User: The target is a metal-binding protein from Geoglobus, possibly just one domain of it. The site is an exposed strand edge flanked by a helix and charged loops. How can a small protein compete with water for those backbone groups while suiting both greasy and charged neighbours?

Target: MDLVELIAEMAERKGIRVDSISVIEKIKTDSRTRWKCKFGCMYYGKRYSCPPEVPENFTEFIGSYRKAVVITYSFRDYMEDKKRMQELLPELESRLLEKYPLAFALFPGGCDLCDECSYEKTGECVKKERVRPSVSSMGIIVSQFGIRIGDSRSVAVILLD

Starting minibinder, 63 residues: MLRKIFALPDKGTVTIQFLYEDEEPSPELRRRFRESYERMSPEERAELEALARRLSPNATVAV

Predicted complex (target, then binder):
């Protein structure tokens, strides 16, 4: 319960409305998400958080974790709440390192931390230490979690150990 | 304002679902929680009630 309480507290301070928090012991991956990235996402090749910059070995990477937390949040303004969540996640990951030394967050969608993305303009991200791969770039289909999604909700993941 | 929480164990997953005062739970959510809550020990129920109070002063566990 300390995990749920920590997430809820930190999310509230960022103005994020948490919808659900799920502790998951196994995440399945599906490489077909990369087809959706290449042919259906405006951020492909334009964000440090997205393919092709994100490595292709996501099945091995995700499979090395035995526990994750999945956070769904409801948004009233998609972009504002997405940015808040993307600001929260590196901070939350850092707080979790004491118990989970390899904790690793995944963003809800492609990175929107900057007003103008330097990776898109110059090929170099200026916030590499804070940017995380998007959930879908790692082969994750959120319907596997059996939680409420859609209807003004988005999903982030933190891999734990 | 957070009003209620639901704990929904399922196949190696435990989900805490948050319900706010501008929301109504679906019949399916109520059914899933009732089934889950009936399987909980008194200790587990007490822990869930305590979590709800820590998250918000007036939040309860939904039943």
């Amino acid at each position: 319960m300390d995990l749920v309480e920590l997430i809820a507290e930190m999310a509230e301070r960022k103005g994020i409305r948490v919808d659900s928090i799920s502790v998951i012991e196994k995440i399945k991956t599906d490489s077909r998400t990369r087809w959706k990235c290449k042919f259906g996402c405006m951020y492909y090749g334009k964000r440090y958080s997205c393919p092709p910059e994100v490595p292709e070995n996501f099945t091995e990477f995700i499979g090395s974790y035995r526990k994750a937390v999945v956070i769904t949040y409801s948004f009233r303004d998609y972009m504002e709440d997405k940015k808040r969540m993307q600001e929260l996640l590196p901070e939350l990951e850092s707080r979790l390192l004491e118990k989970y030394p390899l904790a690793f967050a995944l963003f809800p969608g492609g990175c929107d931390l900057c007003d103008e993305c330097s990776y898109e303009k110059t090929g170099e991200c200026v916030k590499k230490e804070r940017v995380r791969p998007s959930v879908s770039s790692m082969g994750i289909i959120v319907s596997q979690f059996g939680i409420r999604i859609g209807d003004s909700r988005s999903v982030a993941v933190i891999l734990l150990d | 304002m957070l009003r209620k929480i639901f704990a929904l164990p399922d196949k190696g997953t435990v989900t805490i679902q948050f319900l706010y005062e501008d929301e109504e739970p679906s019949p399916e959510l109520r059914r899933r929680f009732r089934e889950s809550y009936e399987r909980m020990s008194p200790e587990e129920r007490a822990e869930l009630e305590a979590l709800a109070r820590r998250l918000s002063p007036n939040a309860t566990v939904a039943v």

Model: The starting design pairs its second strand with target Asp19 through Glu25, adding side-chain contacts on either side. All structures and outcomes here are computed, not measured.

User: Binder Ile16 contacts target Val4 and Ile21, Gln17 hydrogen-bonds to target Asp19, Phe18 rests on target Ala8, Val18, Asp19 and Ile21, and Leu51 grazes target Val4. Is predicted complex formation favoured by Ile16→Val + Gln17→Leu + Phe18→Leu + Leu51→Phe?

Model: Strongly disfavoured, with no reliable docking. Smaller side chains at 16 and 18 may underfill the hydrophobic patch.

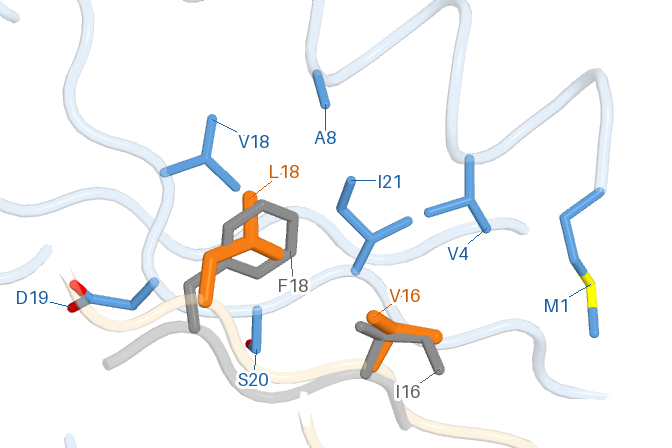
Phe18→Leu and Ile16→Val near target Val4, Ala8 and Ile21, with old side chains gray, new ones orange and target residues blue. Dashes in these pictures mark polar contacts in a single prediction; the description keeps to bonds found in a majority of the models.

User: Binder Gly12 bonds to target Glu25 through the backbone, and Asp22 forms a salt bridge with target Arg17. Is Gly12→Lys + Phe18→Tyr + Asp22→Trp a predicted improvement or regression?

Model: A large regression, leaving the placement uncertain. Plausibly, it costs a salt bridge and pushes a hydroxyl into greasy surroundings.

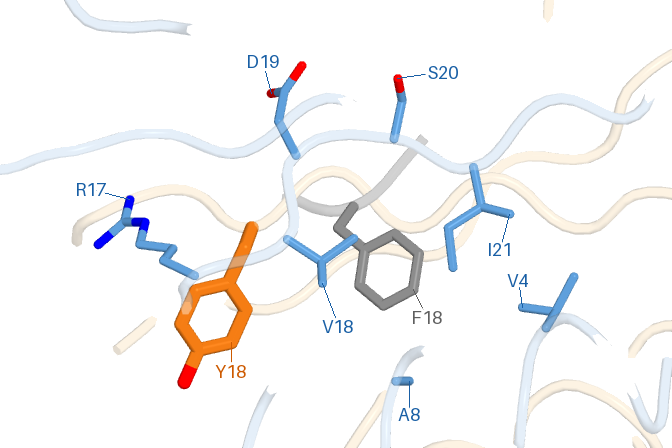
Phe18→Tyr overlaid on the earlier pose, near target Ala8, Val18 and Ile21.

User: Binder Leu8 and Leu29 make no lasting contact, Val14 pairs with target Val23, and Gln17 bonds to target Asp19. How does Leu8→Ile + Val14→Thr + Gln17→Phe + Leu29→Trp change predicted affinity?

Model: It probably raises it, making this the best design so far. Phe17 and Trp29 both lie against target Ile147 and Arg148, and Phe17 also covers target Ser20. Thr14 only brushes the target strand. Aromatic faces suit isoleucine and arginine, a likely benefit, though no mutation is isolated.

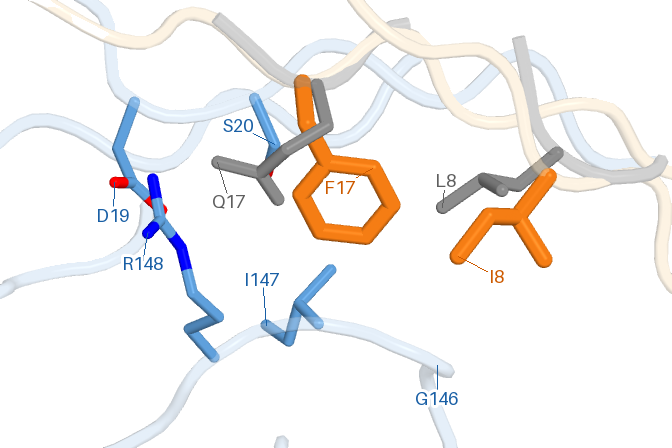
Gln17→Phe and Leu8→Ile, with target Ser20, Ile147 and Arg148.

User: Binder Gly12 now lacks steady contact, Ile16 still meets target Val4, and Tyr20 lies along target Arg17 and bonds to the target's Val18 backbone. Is predicted binding lower or higher after Gly12→Tyr + Ile16→Met + Phe17→Asn + Tyr20→Glu?

Model: Much lower. Tyr12 reaches target Glu25 and Met16 keeps the old contacts, but Asn17 loses target Ile147 and Arg148. Glu20 pairs with target Arg17, while binder Asp22 and Glu23 lose it. The new bridge seems poor compensation for two rings.

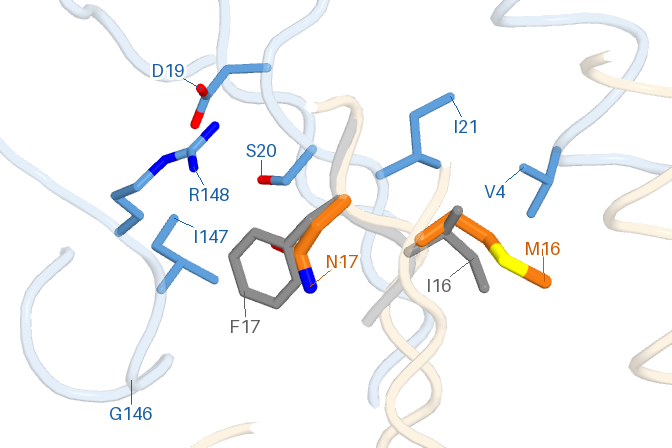
Ile16→Met and Phe17→Asn near target Val4, Ile21, Ile147 and Arg148.

User: Binder Thr14 skims target Ile21 through Val23, while Ser56 and Asn58 stay clear. Would Thr14→Ser + Ser56→Asp + Asn58→Asp give a stronger or weaker predicted binder?

Model: Far weaker, without a dependable complex. The old contacts are too slight to explain why.

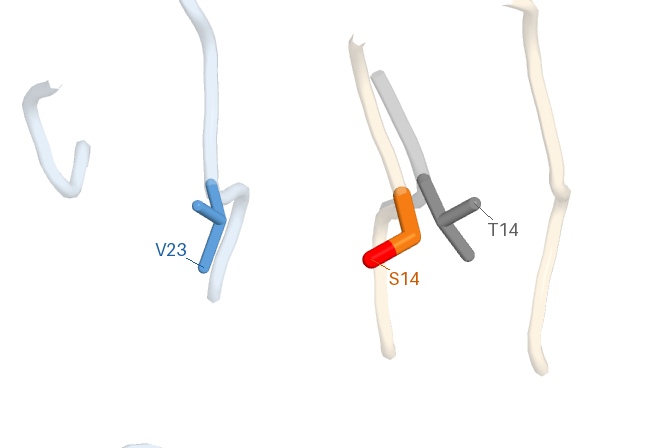
Thr14→Ser beside target Val23.

User: Binder Leu55 leans on target Glu5, and Phe17 and Tyr20 each cover a target arginine. Should we expect better binding from Phe17→Asp + Tyr20→Asp + Leu55→Lys?

Model: No, expect a steep decline, with no settled pose. The charges look complementary, but short carboxylates probably cannot replace the rings' broad surfaces.

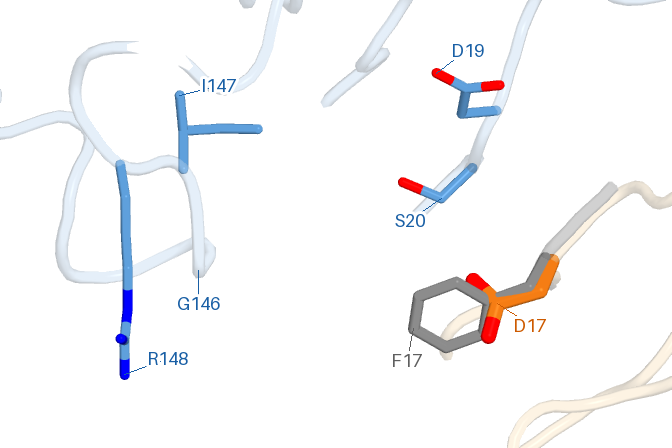
Phe17→Asp near target Asp19, Ile147 and Arg148.

User: Binder Trp29 shares target Ile147 and Arg148 with Phe17. Does Ile16→Leu + Phe17→Tyr + Tyr20→Arg + Trp29→Leu favour the modelled complex?

Model: It heavily disfavours it, and the docking becomes unreliable. Arg20 may be repelled by target Arg17, and Leu29 offers less surface than tryptophan.

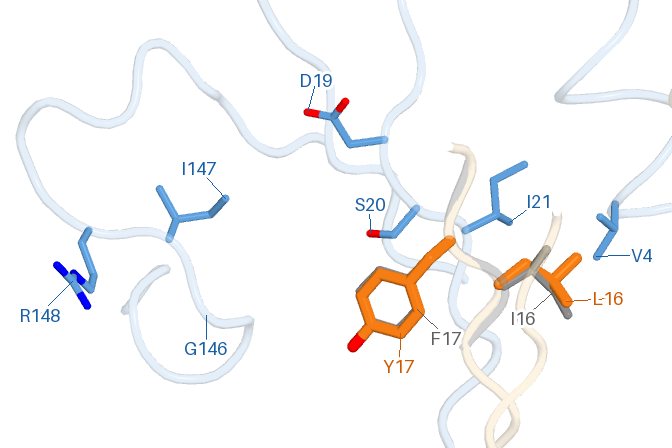
Ile16→Leu and Phe17→Tyr near target Val4, Ile21, Ile147 and Arg148.

User: Binder Asp22 and Glu23 both bridge to target Arg17, and Glu23 also to target Arg148. Is Phe18→Trp + Tyr20→Ile + Asp22→Arg + Glu23→Leu a predicted improvement or regression?

Model: A severe regression, with no trustworthy placement. Both acids vanish from a positive region, and tryptophan may crowd the space that phenylalanine fills.

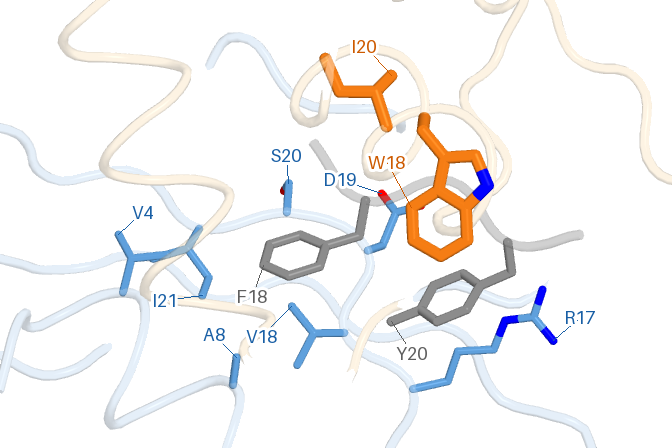
Phe18→Trp and Tyr20→Ile overlaid on the earlier pose, near target Ala8, Arg17 and Val18.

User: Binder Leu51 sits against target Val4 and Glu5, Phe17 against target Ile147 and Arg148, and Asp22 by target Arg17. What does Phe17→His + Asp22→Ser + Leu51→Phe do to predicted affinity?

Model: It probably lowers it sharply. His17 retains only target Ser20, and Ser22 has no steady partner. Phe51 additionally reaches target Met1, which apparently cannot offset the lost packing and salt bridge.

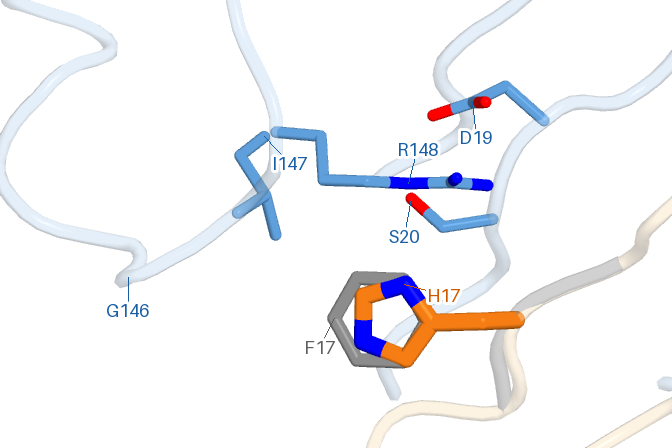
Phe17→His near target Ser20, Ile147 and Arg148.

User: Binder Pro25 grazes target Arg148, Phe18 fills the patch by target Ala8, and Leu51 and Leu55 rest on the target helix. Is predicted binding lower or higher after Phe18→Ile + Pro25→Ile + Leu51→Gln + Leu55→Ile?

Model: Far lower, with no credible pose. Losing the ring and making position 51 polar may erode the hydrophobic contact.

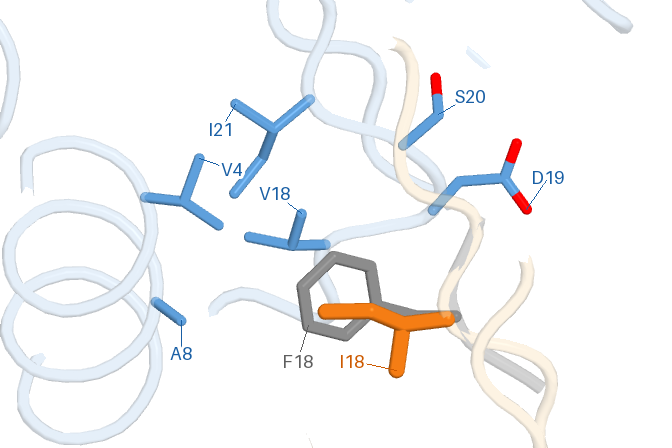
Phe18→Ile near target Val4, Ala8, Val18 and Ile21.

User: Binder Phe17, Phe18 and Tyr20 cover both sides of the target strand. Would Phe17→Arg + Phe18→Lys + Tyr20→Leu be predicted stronger or weaker?

Model: Much weaker, and no convincing complex forms. It would presumably place positive charges beside target Arg148 and within the greasy patch.

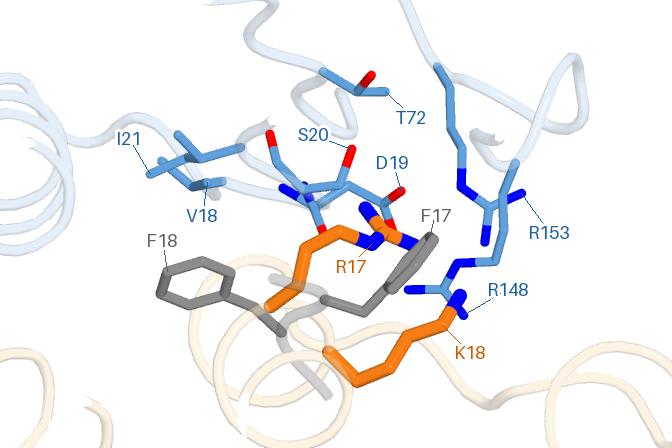
Phe17→Arg and Phe18→Lys overlaid on the earlier pose, near target Val18, Ile21 and Arg148.

User: Binder Gly12 and Thr14 contribute little contact, while Ile16 meets target Val4 and Tyr20 meets target Arg17. Should we expect improvement from Gly12→Glu + Thr14→Gly + Ile16→Tyr + Tyr20→Arg?

Model: No, expect a large decline and an unresolved pose. Glycine may loosen the strand, tyrosine may crowd target Val4, and arginine again faces a like charge.

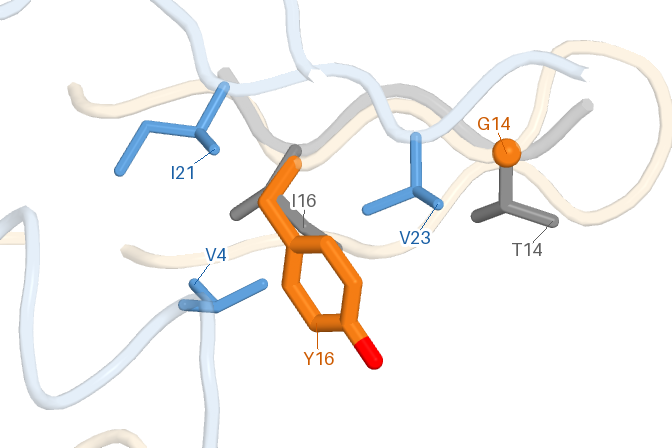
Ile16→Tyr and Thr14→Gly near target Val4, Ile21 and Val23.

User: Binder Arg54 forms a salt bridge with target Glu5, as Glu23 does with target Arg17 and Arg148. Is predicted complex formation favoured by Phe18→Tyr + Tyr20→Ile + Glu23→Leu + Arg54→Trp?

Model: Strongly disfavoured, without a stable placement. Removing charge pairs on both flanks could contribute, as could the changes at 18 and 20.

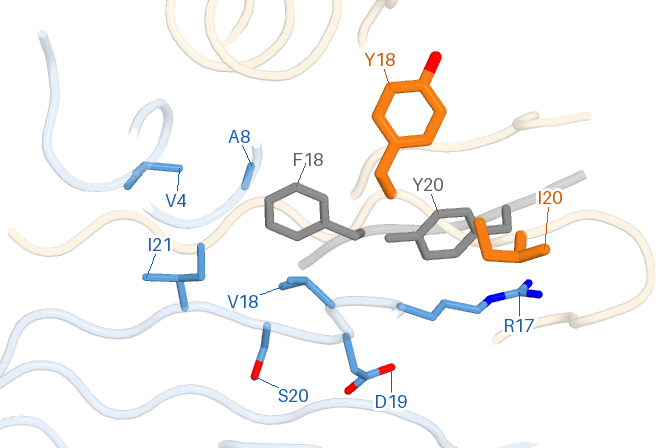
Phe18→Tyr and Tyr20→Ile overlaid on the earlier pose, near target Ala8, Arg17 and Val18.

User: Binder Pro9 and Lys11 have no steady partners, Thr14 brushes the target strand, and Phe17 covers target Ser20, Ile147 and Arg148. Is Pro9→Lys + Lys11→Glu + Thr14→Ser + Phe17→Tyr a predicted improvement or regression?

Model: An improvement, and now the best design so far. Tyr17 keeps the ring's contacts, while Ser14 and Gly12 make backbone bonds to target Val23 and Glu25. Binder Phe18 and Glu23 lose their links to target Arg148, but longer strand pairing may outweigh that. Ser14 and Tyr17 each appeared in a losing variant, so those losses probably depended on the accompanying mutations.

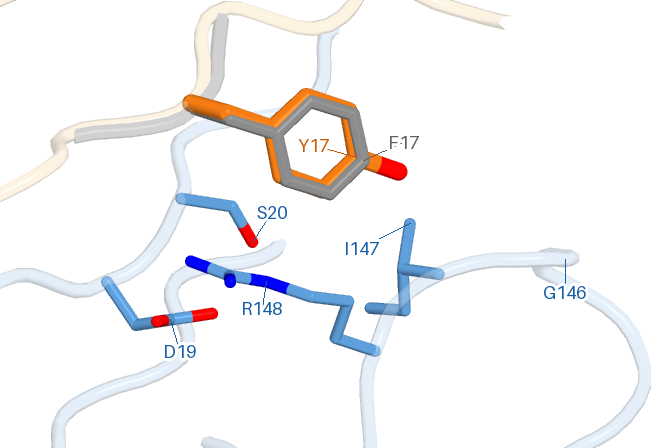
Phe17→Tyr near target Ser20, Ile147 and Arg148.

User: Binder Arg32 just reaches target Gly146, Tyr17 lies on target Ile147 and Arg148, and Asp22 pairs with target Arg17. How does Tyr17→Glu + Asp22→Glu + Arg32→Met change predicted affinity?

Model: It probably lowers it greatly. Glu17 bridges to target Arg148 but gives up the ring's packing, and neither Glu22 nor Met32 holds a contact. Charge alone seems insufficient at 17, and reach may matter at 22.

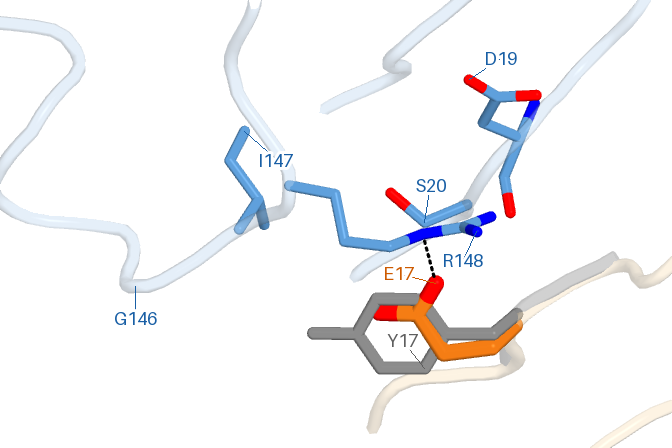
Tyr17→Glu near target Ser20, Ile147 and Arg148.

User: Binder Lys4, Phe6 and Ala62 make no lasting target contact. Is predicted binding lower or higher after Lys4→Tyr + Phe6→Gln + Ala62→Leu?

Model: Higher, so this becomes the best design so far. The new residues also stay off the target, though binder Glu23 regains its bridge to target Arg148. An effect on the binder's fold is possible, but the contacts do not establish a cause.

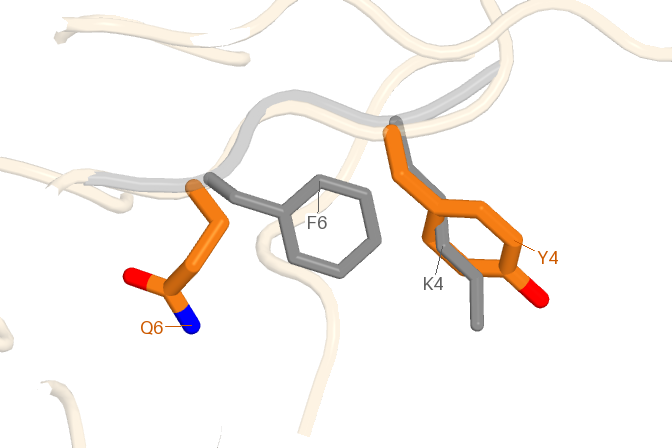
Lys4→Tyr and Phe6→Gln, with no target residue near enough to draw.

User: Binder Gly12 bonds to target Glu25, Tyr17 and Tyr20 cover the target arginines, and Arg54 pairs with target Glu5. Would Gly12→Ser + Tyr17→Leu + Tyr20→Glu + Arg54→Tyr be predicted stronger or weaker?

Model: Far weaker. Ser12 keeps the backbone bond and Tyr54 hydrogen-bonds to target Glu9, but Leu17 retains only target Arg148. Glu20 again pairs with target Arg17 as binder Asp22 loses it, suggesting the acids compete.

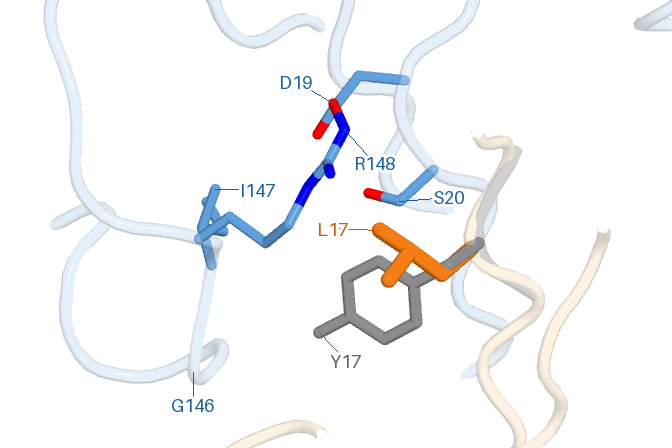
Tyr17→Leu near target Ser20, Ile147 and Arg148.

User: Binder Leu19 grazes target Arg148, Tyr20 bonds to target Val18, and Asp22 and Glu23 bridge to the target arginines. Should we expect improvement from Leu19→Gly + Tyr20→Phe + Asp22→Ser + Glu23→Thr?

Model: No, expect a decline. Phe20 stays against target Arg17 but loses the hydrogen bond, and the other three lack steady contacts. The ring may preserve part of the grip, while the missing hydroxyl and acids probably weaken it.

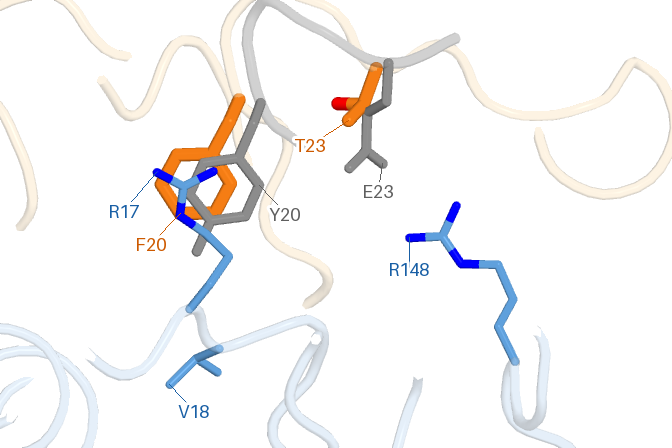
Tyr20→Phe and Glu23→Thr near target Arg17, Val18 and Arg148.

User: Which design comes out best, and what does this target want?

Model: The Lys4→Tyr + Phe6→Gln + Ala62→Leu variant, which also inherits Leu8→Ile, Pro9→Lys, Lys11→Glu, Val14→Ser, Gln17→Tyr and Leu29→Trp. It is predicted to bind far better than the start, with a confidently modelled interface.

Final sequence: MLRYIQAIKDEGTSTIYFLYEDEEPSPEWRRRFRESYERMSPEERAELEALARRLSPNATVLV

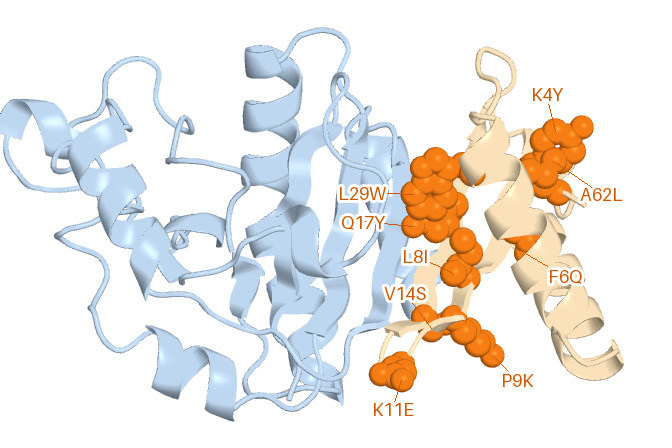
The final complex, target pale blue and binder pale orange, with side chains that differ from the start as orange spheres.

Because mutations come in groups, preferences at single positions remain inferences. The predictions favour a binder strand whose positions 12, 14, 16 and 18 pair with the backbone of target Glu25, Val23, Ile21 and Asp19. On one face, they favour hydrophobic Ile16 and Phe18 against target Val4, Ala8, Val18 and Ile21. On the other, they favour phenylalanine or tyrosine at 17, with Trp29, over target Ile147 and Arg148.

At the edges, they favour binder Tyr20 for both its ring and its hydroxyl, Asp22 and Glu23 facing the target arginines, and Leu51, Arg54 and Leu55 around target Glu5. They disfavour replacing Phe18 or Tyr20, trading rings for salt bridges, removing the loop's acids, and placing positive charge beside target Arg17 or Arg148.